The target is a DUF6979 family protein from Erwiniaceae; the sequence used may be only one domain of it.

Target sequence: MHKYSKAALITVEACASNLHLNLDDEWDKAIKTLGVSDKSCPKLAFKGLCSEGMVKGINPDRCLFKRESKNKNYAVKAANLLLTGHEADAKTLWGNVIHEKKAHNGQMFIVINLYNAGLLQKSNKSAE

The starting binder is a nanobody, its residues numbered straight along the chain: EVQLVESGGGLVQAGGSLRLSCVASGITPSHVSLAWYRQPPGNERDWVATILASMRYYADSVKGRFTVSRDNAKNTLYLQMNSLEPEDTATYYCWDALEYIWGQGTLVTVSS

Co-folded model of the target and the binder:
């Protein structure tokens, strides 16, 4: 089990239950509860998906993180692959989205676990 | 120790209804993210439904026919299945996304 994937699920549950909660604050609470350090790769992958409206129950307007990042781009590409029926493990999915020599650092576990929980959706940001 | 036990499966005629239960132990009820999956004979497991706090999400193939609910006092997840079709025949599993734990499954057979 990947503890950062647990943090993402805890954060989504909290924020979907109470529209006034801050996404960043709930992430920070979740990683503290799980006893893990604040790693940027899984965090930016998660927040990137949220900012694109790809996580059910999370309105992208609640996401203050709006800038481009490589980790956001990896997560979005991986999410779209899963949503179009390209089921794969983390290693295979990472190989499909990485275009440079870089080690996987938990980004795909976020994407895969949200997908398996039925919580990924197509980006709804462009519908506005 | 987290354990999930499904029950309520059986044989039902097409058009009928069935209610599945998943009893969870060792889980704090307020933080459980539970899902239903199903595995048709000879096929892979497919996602069916997820309950997340007050929100409920369904696969397109079951929308309007299946309803997921939760009783936190009993630490139980339910799947109400209506208007059943032969294509719904599968072993149904509940799944805990936080603990990555599967139940043993309960078989549902829908006959013509």
């Amino acid at each position: 089990m990947h503890k950062y994937s647990k943090a993402a699920l805890i954060t989504v549950e909290a924020c979907a239950s109470n529209l006034h909660l801050n996404l960043d604050d709930e992430w920070d609470k979740a990683i503290k509860t799980l006893g893990v350090s604040d790693k940027s790769c899984p965090k930016l992958a998660f927040k990137g998906l949220c900012s694109e409206g790809m996580v059910k129950g999370i309105n992208p307007d609640r996401c203050l993180f709006k800038r481009e990042s490589k980790n956001k781009n990896y997560a979005v590409k991986a999410a779209n692959l899963l949503l179009t029926g390209h089921e794969a493990d983390a290693k295979t999915l990472w190989g499909n989205v990485i275009h440079e020599k870089k080690a996987h650092n938990g980004q795909m576990f976020i994407v895969i676990n949200l997908y398996n929980a039925g919580l990924l959706q197509k980006s709804n940001k462009s519908a506005e | 120790e987290v354990q999930l036990v499904e029950s309520g499966g059986g044989l039902v005629q097409a058009g009928g209804s069935l209610r599945l239960s998943c009893v969870a132990s060792g889980i704090t009820p307020s933080h459980v993210s539970l899902a239903w999956y199903r595995q048709p004979p000879g096929n892979e497991r497919d996602w069916v439904a997820t309950i997340l706090a007050s929100m409920r999400y369904y696969a397109d193939s079951v929308k309007g026919r299946f309803t997921v609910s939760r009783d936190n006092a009993k630490n139980t997840l339910y799947l109400q299945m209506n208007s059943l079709e032969p294509e719904d025949t599968a072993t149904y599993y509940c799944w805990d996304a936080l603990e990555y734990i599967w139940g043993q499954g309960t078989l549902v057979t829908v006959s013509s």

Structures and outcomes alike are computed, read from a model's own judgement of the interface, and nothing here has been measured.

Round 1 made the replacement A53R in CDR2 of the starting design, the first running best. The binder's A53 was a small side chain resting on S17, a helical residue of the target. Bearing the A53R substitution, the binder was predicted to bind the target less strongly, and A53 stayed. R53 was modelled hydrogen bonding to S17 and to the backbone of E13, and lying against both residues. On paper that is a richer set of contacts, with a positive charge near an acidic residue, so the contacts do not explain the loss.

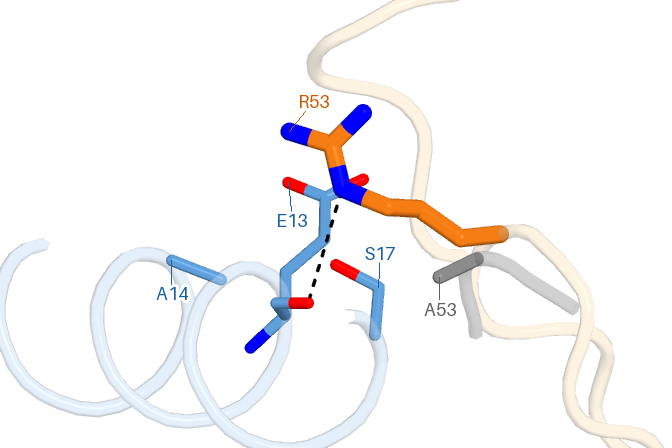
A53R, with the old side chain in gray, the new one in orange and the target's E13, A14 and S17 in blue. Only one of the repeated predictions is pictured each time, with dashes for its possible hydrogen bonds; the description keeps to bonds found in a majority of the models.

Round 2 tested L52V, also in CDR2. The binder's L52 sat against V12 and E13 on a target helix and L119 in a target loop. Predicted binding after L52V was weaker, so the running best kept L52. V52 still reached the same three residues, and the binder's R70 gained a salt bridge with E13. The likely reason is size: valine is shorter than leucine and probably filled the space less well, which the new salt bridge did not make up for.

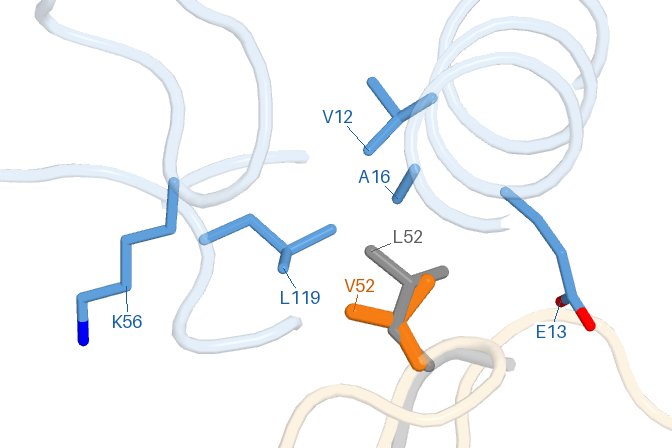
L52V beside the target's V12, E13, A16, K56 and L119.

Round 3 turned to CDR3 with Y100I. In the running best, Y100 made only slight contact with N113 of the target. Once Y100I was made, the interaction with the target was predicted to be preserved, about as strong as in the running best, and the replacement was not carried forward. I100 left N113 and rested on the target's H2 instead. One marginal contact was exchanged for another, which probably explains why so little changed.

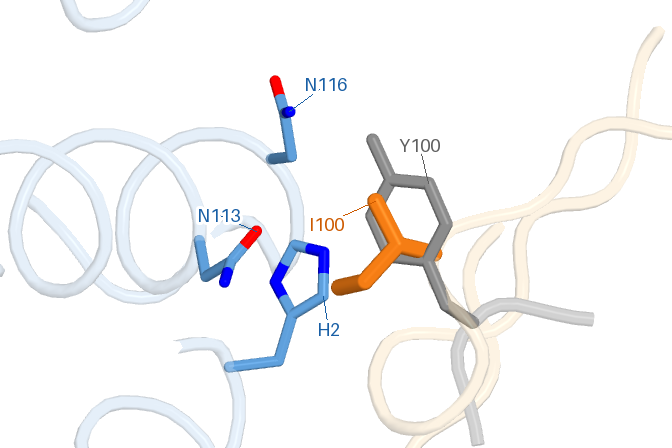
Y100I with the target's H2, N113 and N116.

Round 4 placed a positive charge in CDR1 with S30R. The binder's S30 had no lasting contact with the target. For the binder carrying S30R, the association with the target was predicted to be roughly on par with the running best, which kept S30. R30 came only loosely near E13. Opposite charges attract, but a contact this slight probably adds little.

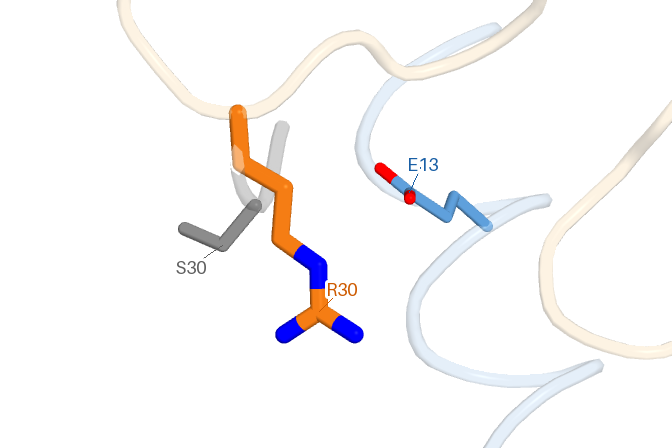
S30R and the target's E13.

Round 5 made the replacement Y57Q in CDR2. The binder's Y57 lay against K56 and L119 in the target's loops and hydrogen bonded to the backbone of G57. For the Y57Q variant, the interface with the target was predicted to bind worse, and Y57 was retained. Q57 kept to K56, touching it and hydrogen bonding to it, but lost L119 and the bond to G57. The binder's M55 picked up contacts with A16 and K56. Glutamine has no aromatic ring to cover L119, and that is the probable cost.

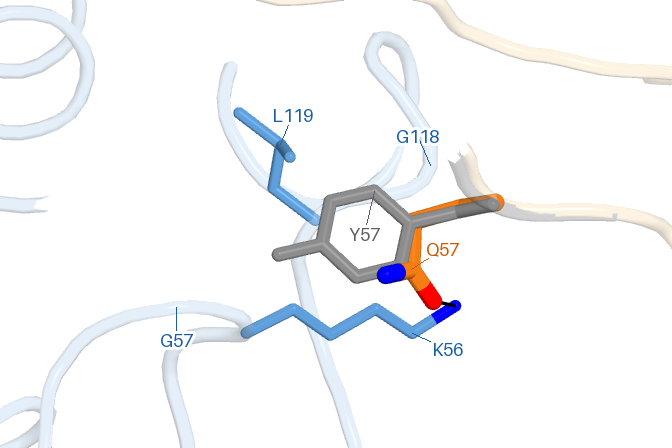
Y57Q with the target's K56, G57, G118 and L119.

Round 6 combined three replacements: L52T in CDR2, and E99H and Y100I in CDR3. L52 covered V12, E13 and L119; E99 formed a salt bridge with K6, a lysine on a target helix; Y100 only grazed N113. Bearing the L52T, E99H and Y100I substitutions, the binder was predicted to bind the target far less strongly, and none was kept. The model could not place this variant reliably, so its new contacts cannot be read. Y100I had been close to neutral alone, which points suspicion at the other two: one gave up greasy bulk, the other a negative charge facing K6. The round cannot say which mattered more.

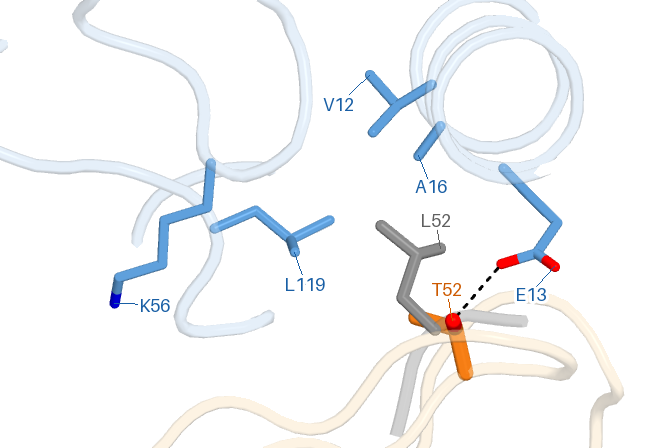
L52T, one of the three replacements, near the target's V12, E13, A16, K56 and L119.

Round 7 made a very small change in CDR2, T50S. The binder's T50 hydrogen bonded to the backbone of A117, near the end of a target helix. Predicted binding after T50S was far weaker, and T50 stayed. Again no dependable placement emerged, so the contacts of S50 are unknown. Serine keeps the hydroxyl and loses only a methyl group, so that methyl may matter here, though the size of the drop is not explained by anything visible.

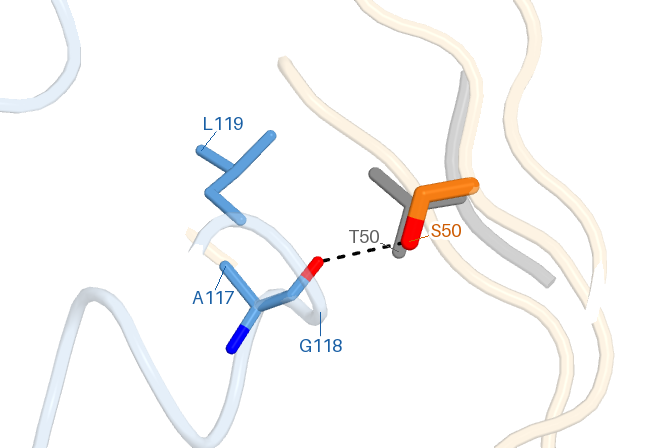
T50S with the target's A117, G118 and L119.

Round 8 paired L52M in CDR2 with Y100D in CDR3. L52 rested on V12, E13 and L119, while Y100 had its slight touch on N113. Once L52M and Y100D were made, the interaction with the target was predicted to be strengthened, and both replacements were carried forward. M52 held the same three target residues, and D100 had no lasting contact. Methionine is hydrophobic, long and flexible, which should suit this greasy spot, but the two changes came together and the credit cannot be divided.

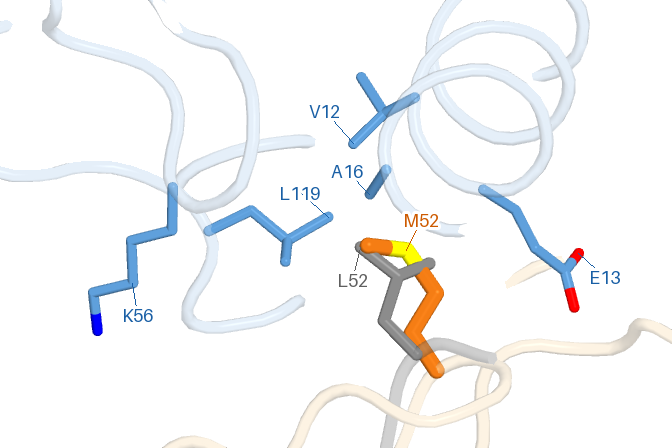
L52M with the target's V12, E13, A16, K56 and L119.

Round 9 made the replacement S33I in CDR1. In the running best, S33 made only passing contact with E13. For the binder carrying S33I, the association with the target was predicted to be strongly favored over the running best, and I33 was carried forward. It lay against L9 and E13 on the target helix. Nearby, the binder's H31 gained a hydrogen bond to E13 and A53 settled against S17, while L98 let go of K6. The likely reason is that a small polar side chain gave way to a hydrophobic one beside L9.

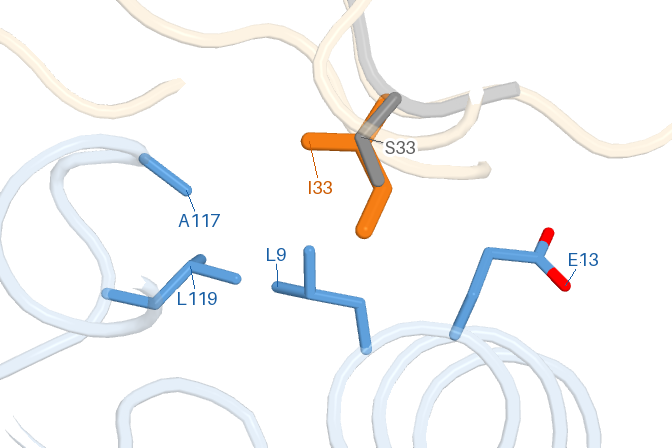
S33I with the target's L9, E13, A117 and L119.

Round 10 brought three replacements: A53S in CDR2, and A97V and L98I in CDR3. A53 rested on S17, A97 lightly touched M1, L9 and A117, and L98 lay against L9 and I10. For the A53S, A97V and L98I variant, the interface with the target was predicted to bind better, and all three were carried forward. S53 stayed against S17 and added a hydrogen bond to it. V97 sat more firmly on L9 and A117, and I98 covered K6 as well as L9 and I10. H31 also reached I10, while W95 lost its contact with A117. A modest gain in hydrophobic cover and one polar match fit the result, but no single replacement can claim it.

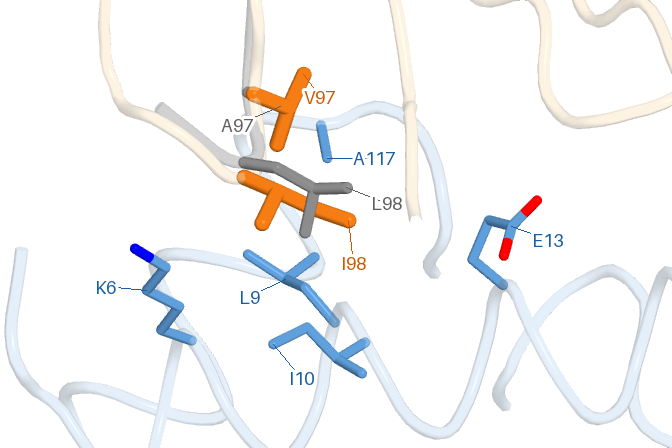
L98I and A97V with the target's K6, L9, I10, E13 and A117.

Round 11 combined T50A in CDR2 with E99D and D100Q in CDR3. T50 hydrogen bonded to the backbone of A117, E99 held its salt bridge with K6, and D100 now rested on M1 at the start of the target chain. Bearing the T50A, E99D and D100Q substitutions, the binder was predicted to bind the target far less strongly, and none was kept. D99 preserved the salt bridge, and Q100 stayed on M1 and hydrogen bonded to its backbone. A50, however, only skimmed A117. Alanine has no hydroxyl, so the lost hydrogen bond is the likeliest cause, though the other two changes cannot be cleared.

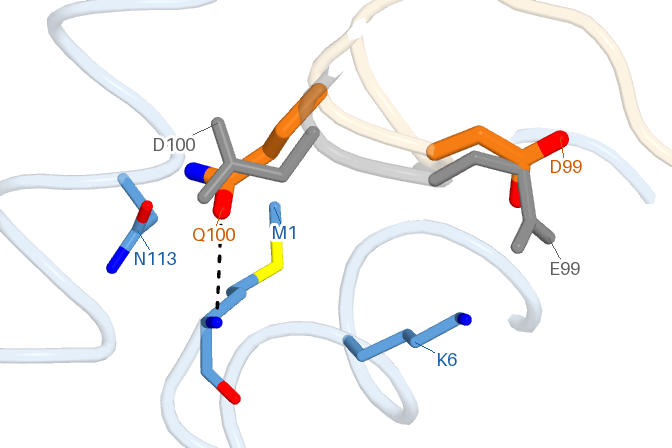
D100Q and E99D with the target's M1, K6 and N113.

Round 12 returned to position 57 with Y57F. By this point Y57 lay against K56 and L119, without the earlier hydrogen bond to G57. Predicted binding after Y57F was about the same, and the running best kept Y57. F57 covered the same two residues, and M55 gained contact with G57. Phenylalanine is tyrosine without its hydroxyl, so the ring probably does most of the work here.

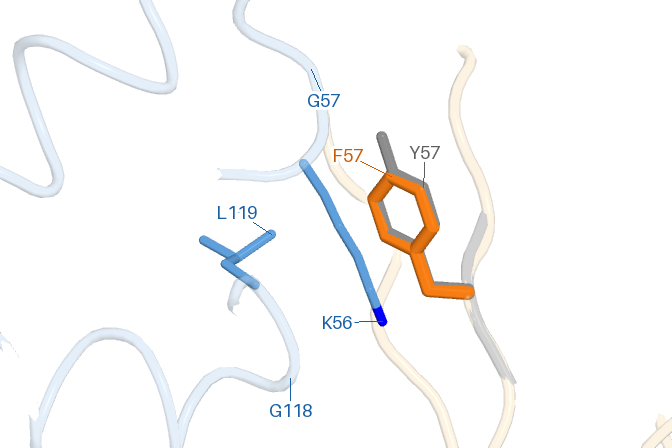
Y57F with the target's K56, G57, G118 and L119.

Round 13 made the replacement D100N in CDR3, where D100 rested on M1. Once D100N was made, the interaction with the target was predicted to be preserved, much as in the running best, which kept D100. N100 lay against M1 just as D100 had. The two side chains are nearly the same size and differ mainly in charge, so the negative charge probably counts for little at this spot.

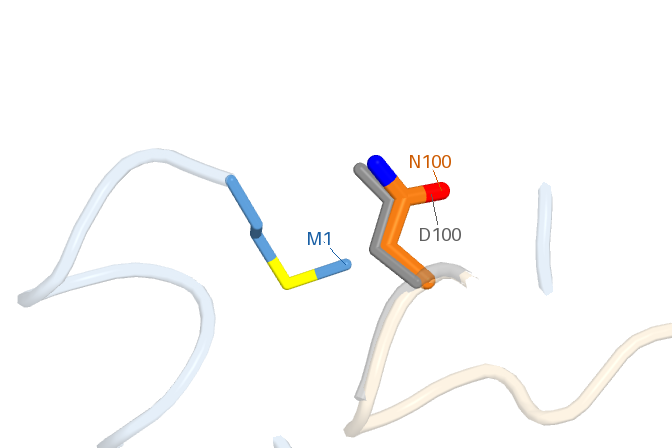
D100N with the target's M1.

Round 14 combined S53L in CDR2 with V97W and I98L in CDR3. S53 hydrogen bonded to S17 and rested on it, V97 covered L9 and A117, and I98 covered K6, L9 and I10. For the binder carrying S53L, V97W and I98L, the association with the target was predicted to be strongly disfavored relative to the running best, and nothing was carried forward. No trustworthy placement came out, so the new contacts are unknown. Leucine had served at position 98 before, which makes it a less likely culprit. Tryptophan is far bulkier than valine and may not fit, but S53L could equally be to blame.

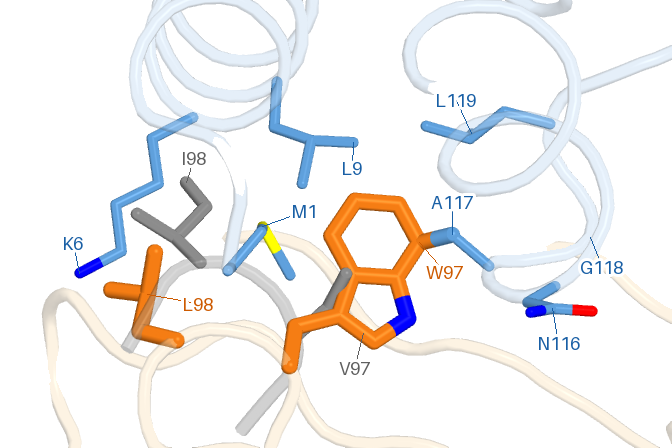
V97W and I98L with the target's M1, K6, L9, N116, A117, G118 and L119.

Round 15 made the replacement T50D in CDR2, where T50 hydrogen bonded to the backbone of A117. For the T50D variant, the interface with the target was predicted to bind worse, and T50 stayed. D50 made only fleeting contact with A117, G118 and L119, and the hydrogen bond was gone. A charged side chain without a partner in this small, mostly uncharged patch is a likely handicap.

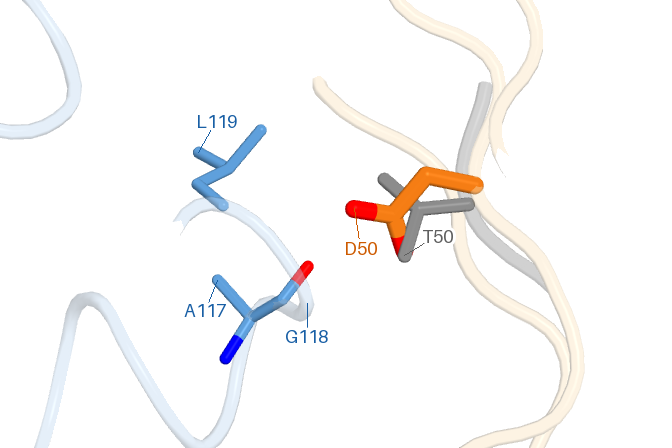
T50D with the target's A117, G118 and L119.

Round 16 combined T50E and Y57D in CDR2 with V97T in CDR3. T50 held the backbone of A117, Y57 covered K56 and L119, and V97 lay on L9 and A117. Bearing the T50E, Y57D and V97T substitutions, the binder was predicted to bind the target far less strongly, and the running best was unchanged. The model gave no reliable placement, so contacts offer no explanation. All three replacements put more polar side chains where the target offers largely hydrophobic surface, which may be the common fault, but their shares cannot be separated.

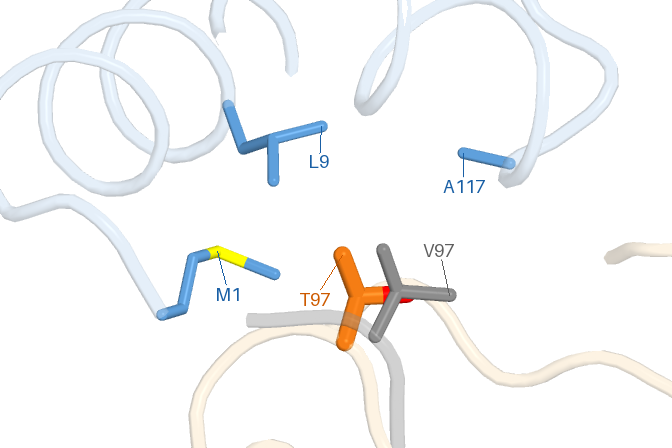
V97T laid onto the earlier design's pose, with the target's M1, L9 and A117.

Round 17 made the replacement V32T in CDR1. The binder's V32 made no more than a light touch on E13. Predicted binding after V32T was about the same, and V32 was kept. T32 touched E13 just as lightly. The two side chains are similar in size, and with so little contact at stake, the change in polarity probably had little to act on.

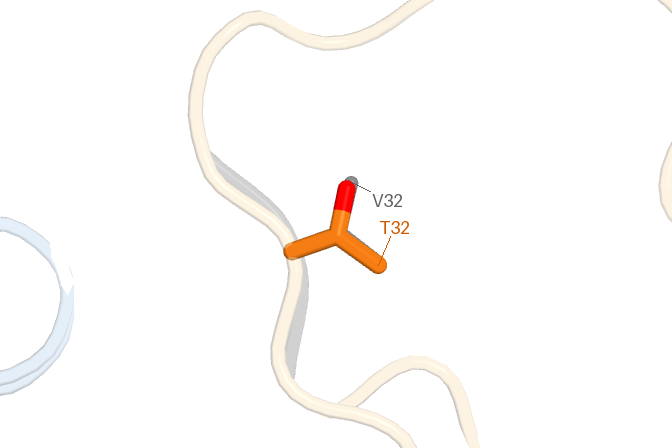
V32T, with no target residue close enough to be drawn.

Round 18 combined V32F and I33P in CDR1 with Y57N in CDR2. V32 lightly touched E13, I33 covered L9 and E13, and Y57 covered K56 and L119. Once V32F, I33P and Y57N were made, the interaction with the target was predicted to be undermined, and none was kept. F32 lay against E13, but P33 had no lasting contact and N57 kept only K56. H31 lost both I10 and E13. S53 gave up its bond to S17 and bonded to E13 through both backbone and side chain, while S54 bonded to the backbone of A16. The lost hydrophobic cover over L9 and L119 probably outweighed these polar gains, though the changes cannot be ranked.

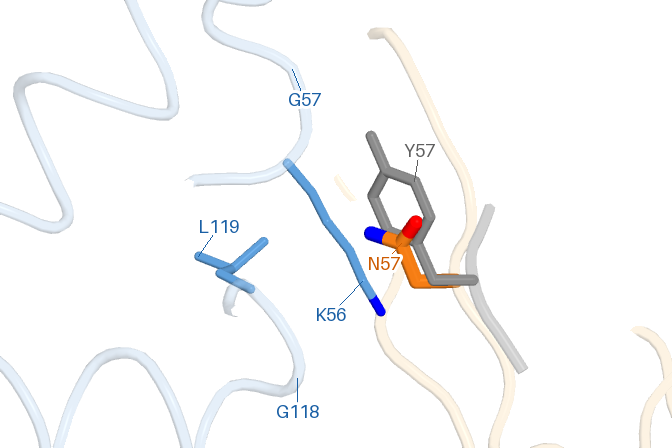
Y57N with the target's K56, G57, G118 and L119.

The overall best is therefore the design that emerged from round 10, carrying S33I, L52M, A53S, A97V, L98I and Y100D. It was predicted to bind far more strongly than the starting design: EVQLVESGGGLVQAGGSLRLSCVASGITPSHVILAWYRQPPGNERDWVATIMSSMRYYADSVKGRFTVSRDNAKNTLYLQMNSLEPEDTATYYCWDVIEDIWGQGTLVTVSS

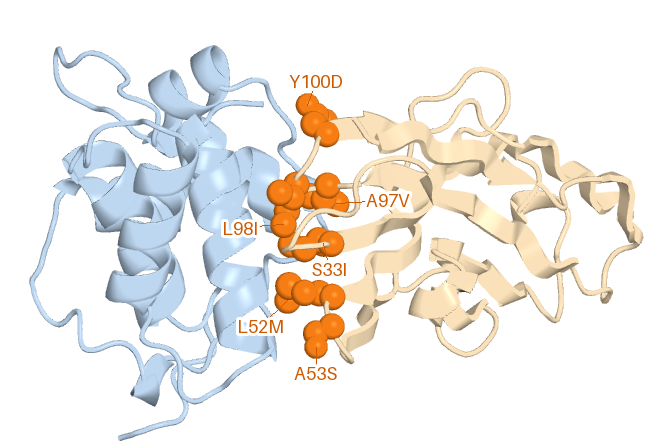
The whole final complex, with the target in pale blue, the binder in pale orange and the side chains that differ from the start as orange spheres.

The predictions favor a binder that lays hydrophobic side chains along the target's helix at L9, I10 and V12 and meets the polar residues around them with a few well-placed partners. Position 33 gives the clearest lesson: isoleucine over L9 brought a large predicted gain on its own. Position 52 wants a long hydrophobic side chain. Valine alone was worse, and methionine came with a gain, though it shared that round with Y100D. Positions 97 and 98 seem to suit valine and isoleucine, but these were only ever tested in company.

Position 50 is the least forgiving. Threonine bonds to the backbone of A117, and serine and aspartate were each predicted to be worse alone, with alanine and glutamate appearing only in combinations that fell far behind. Position 57 wants an aromatic ring against K56 and L119: phenylalanine matched tyrosine, while glutamine was worse. Position 53 is best kept small, since arginine lost ground despite its added contacts; serine sat well beside S17, but within a group. At position 99, an acidic residue facing K6 looks sensible, though no round isolated it.

Positions 30, 32 and 100 tolerated the single replacements tried, so they offer freedom but little leverage. The binder's Y37, W47 and W95 also touch the target and were never varied, so their importance remains open. E44 sits near the target's E87 with the same charge, an untested spot where a neutral or positive side chain might do better. What the predictions advise against is polar or charged replacements at positions 50 and 57, shortening the side chain at 52, and counting contacts as though each new one were a gain.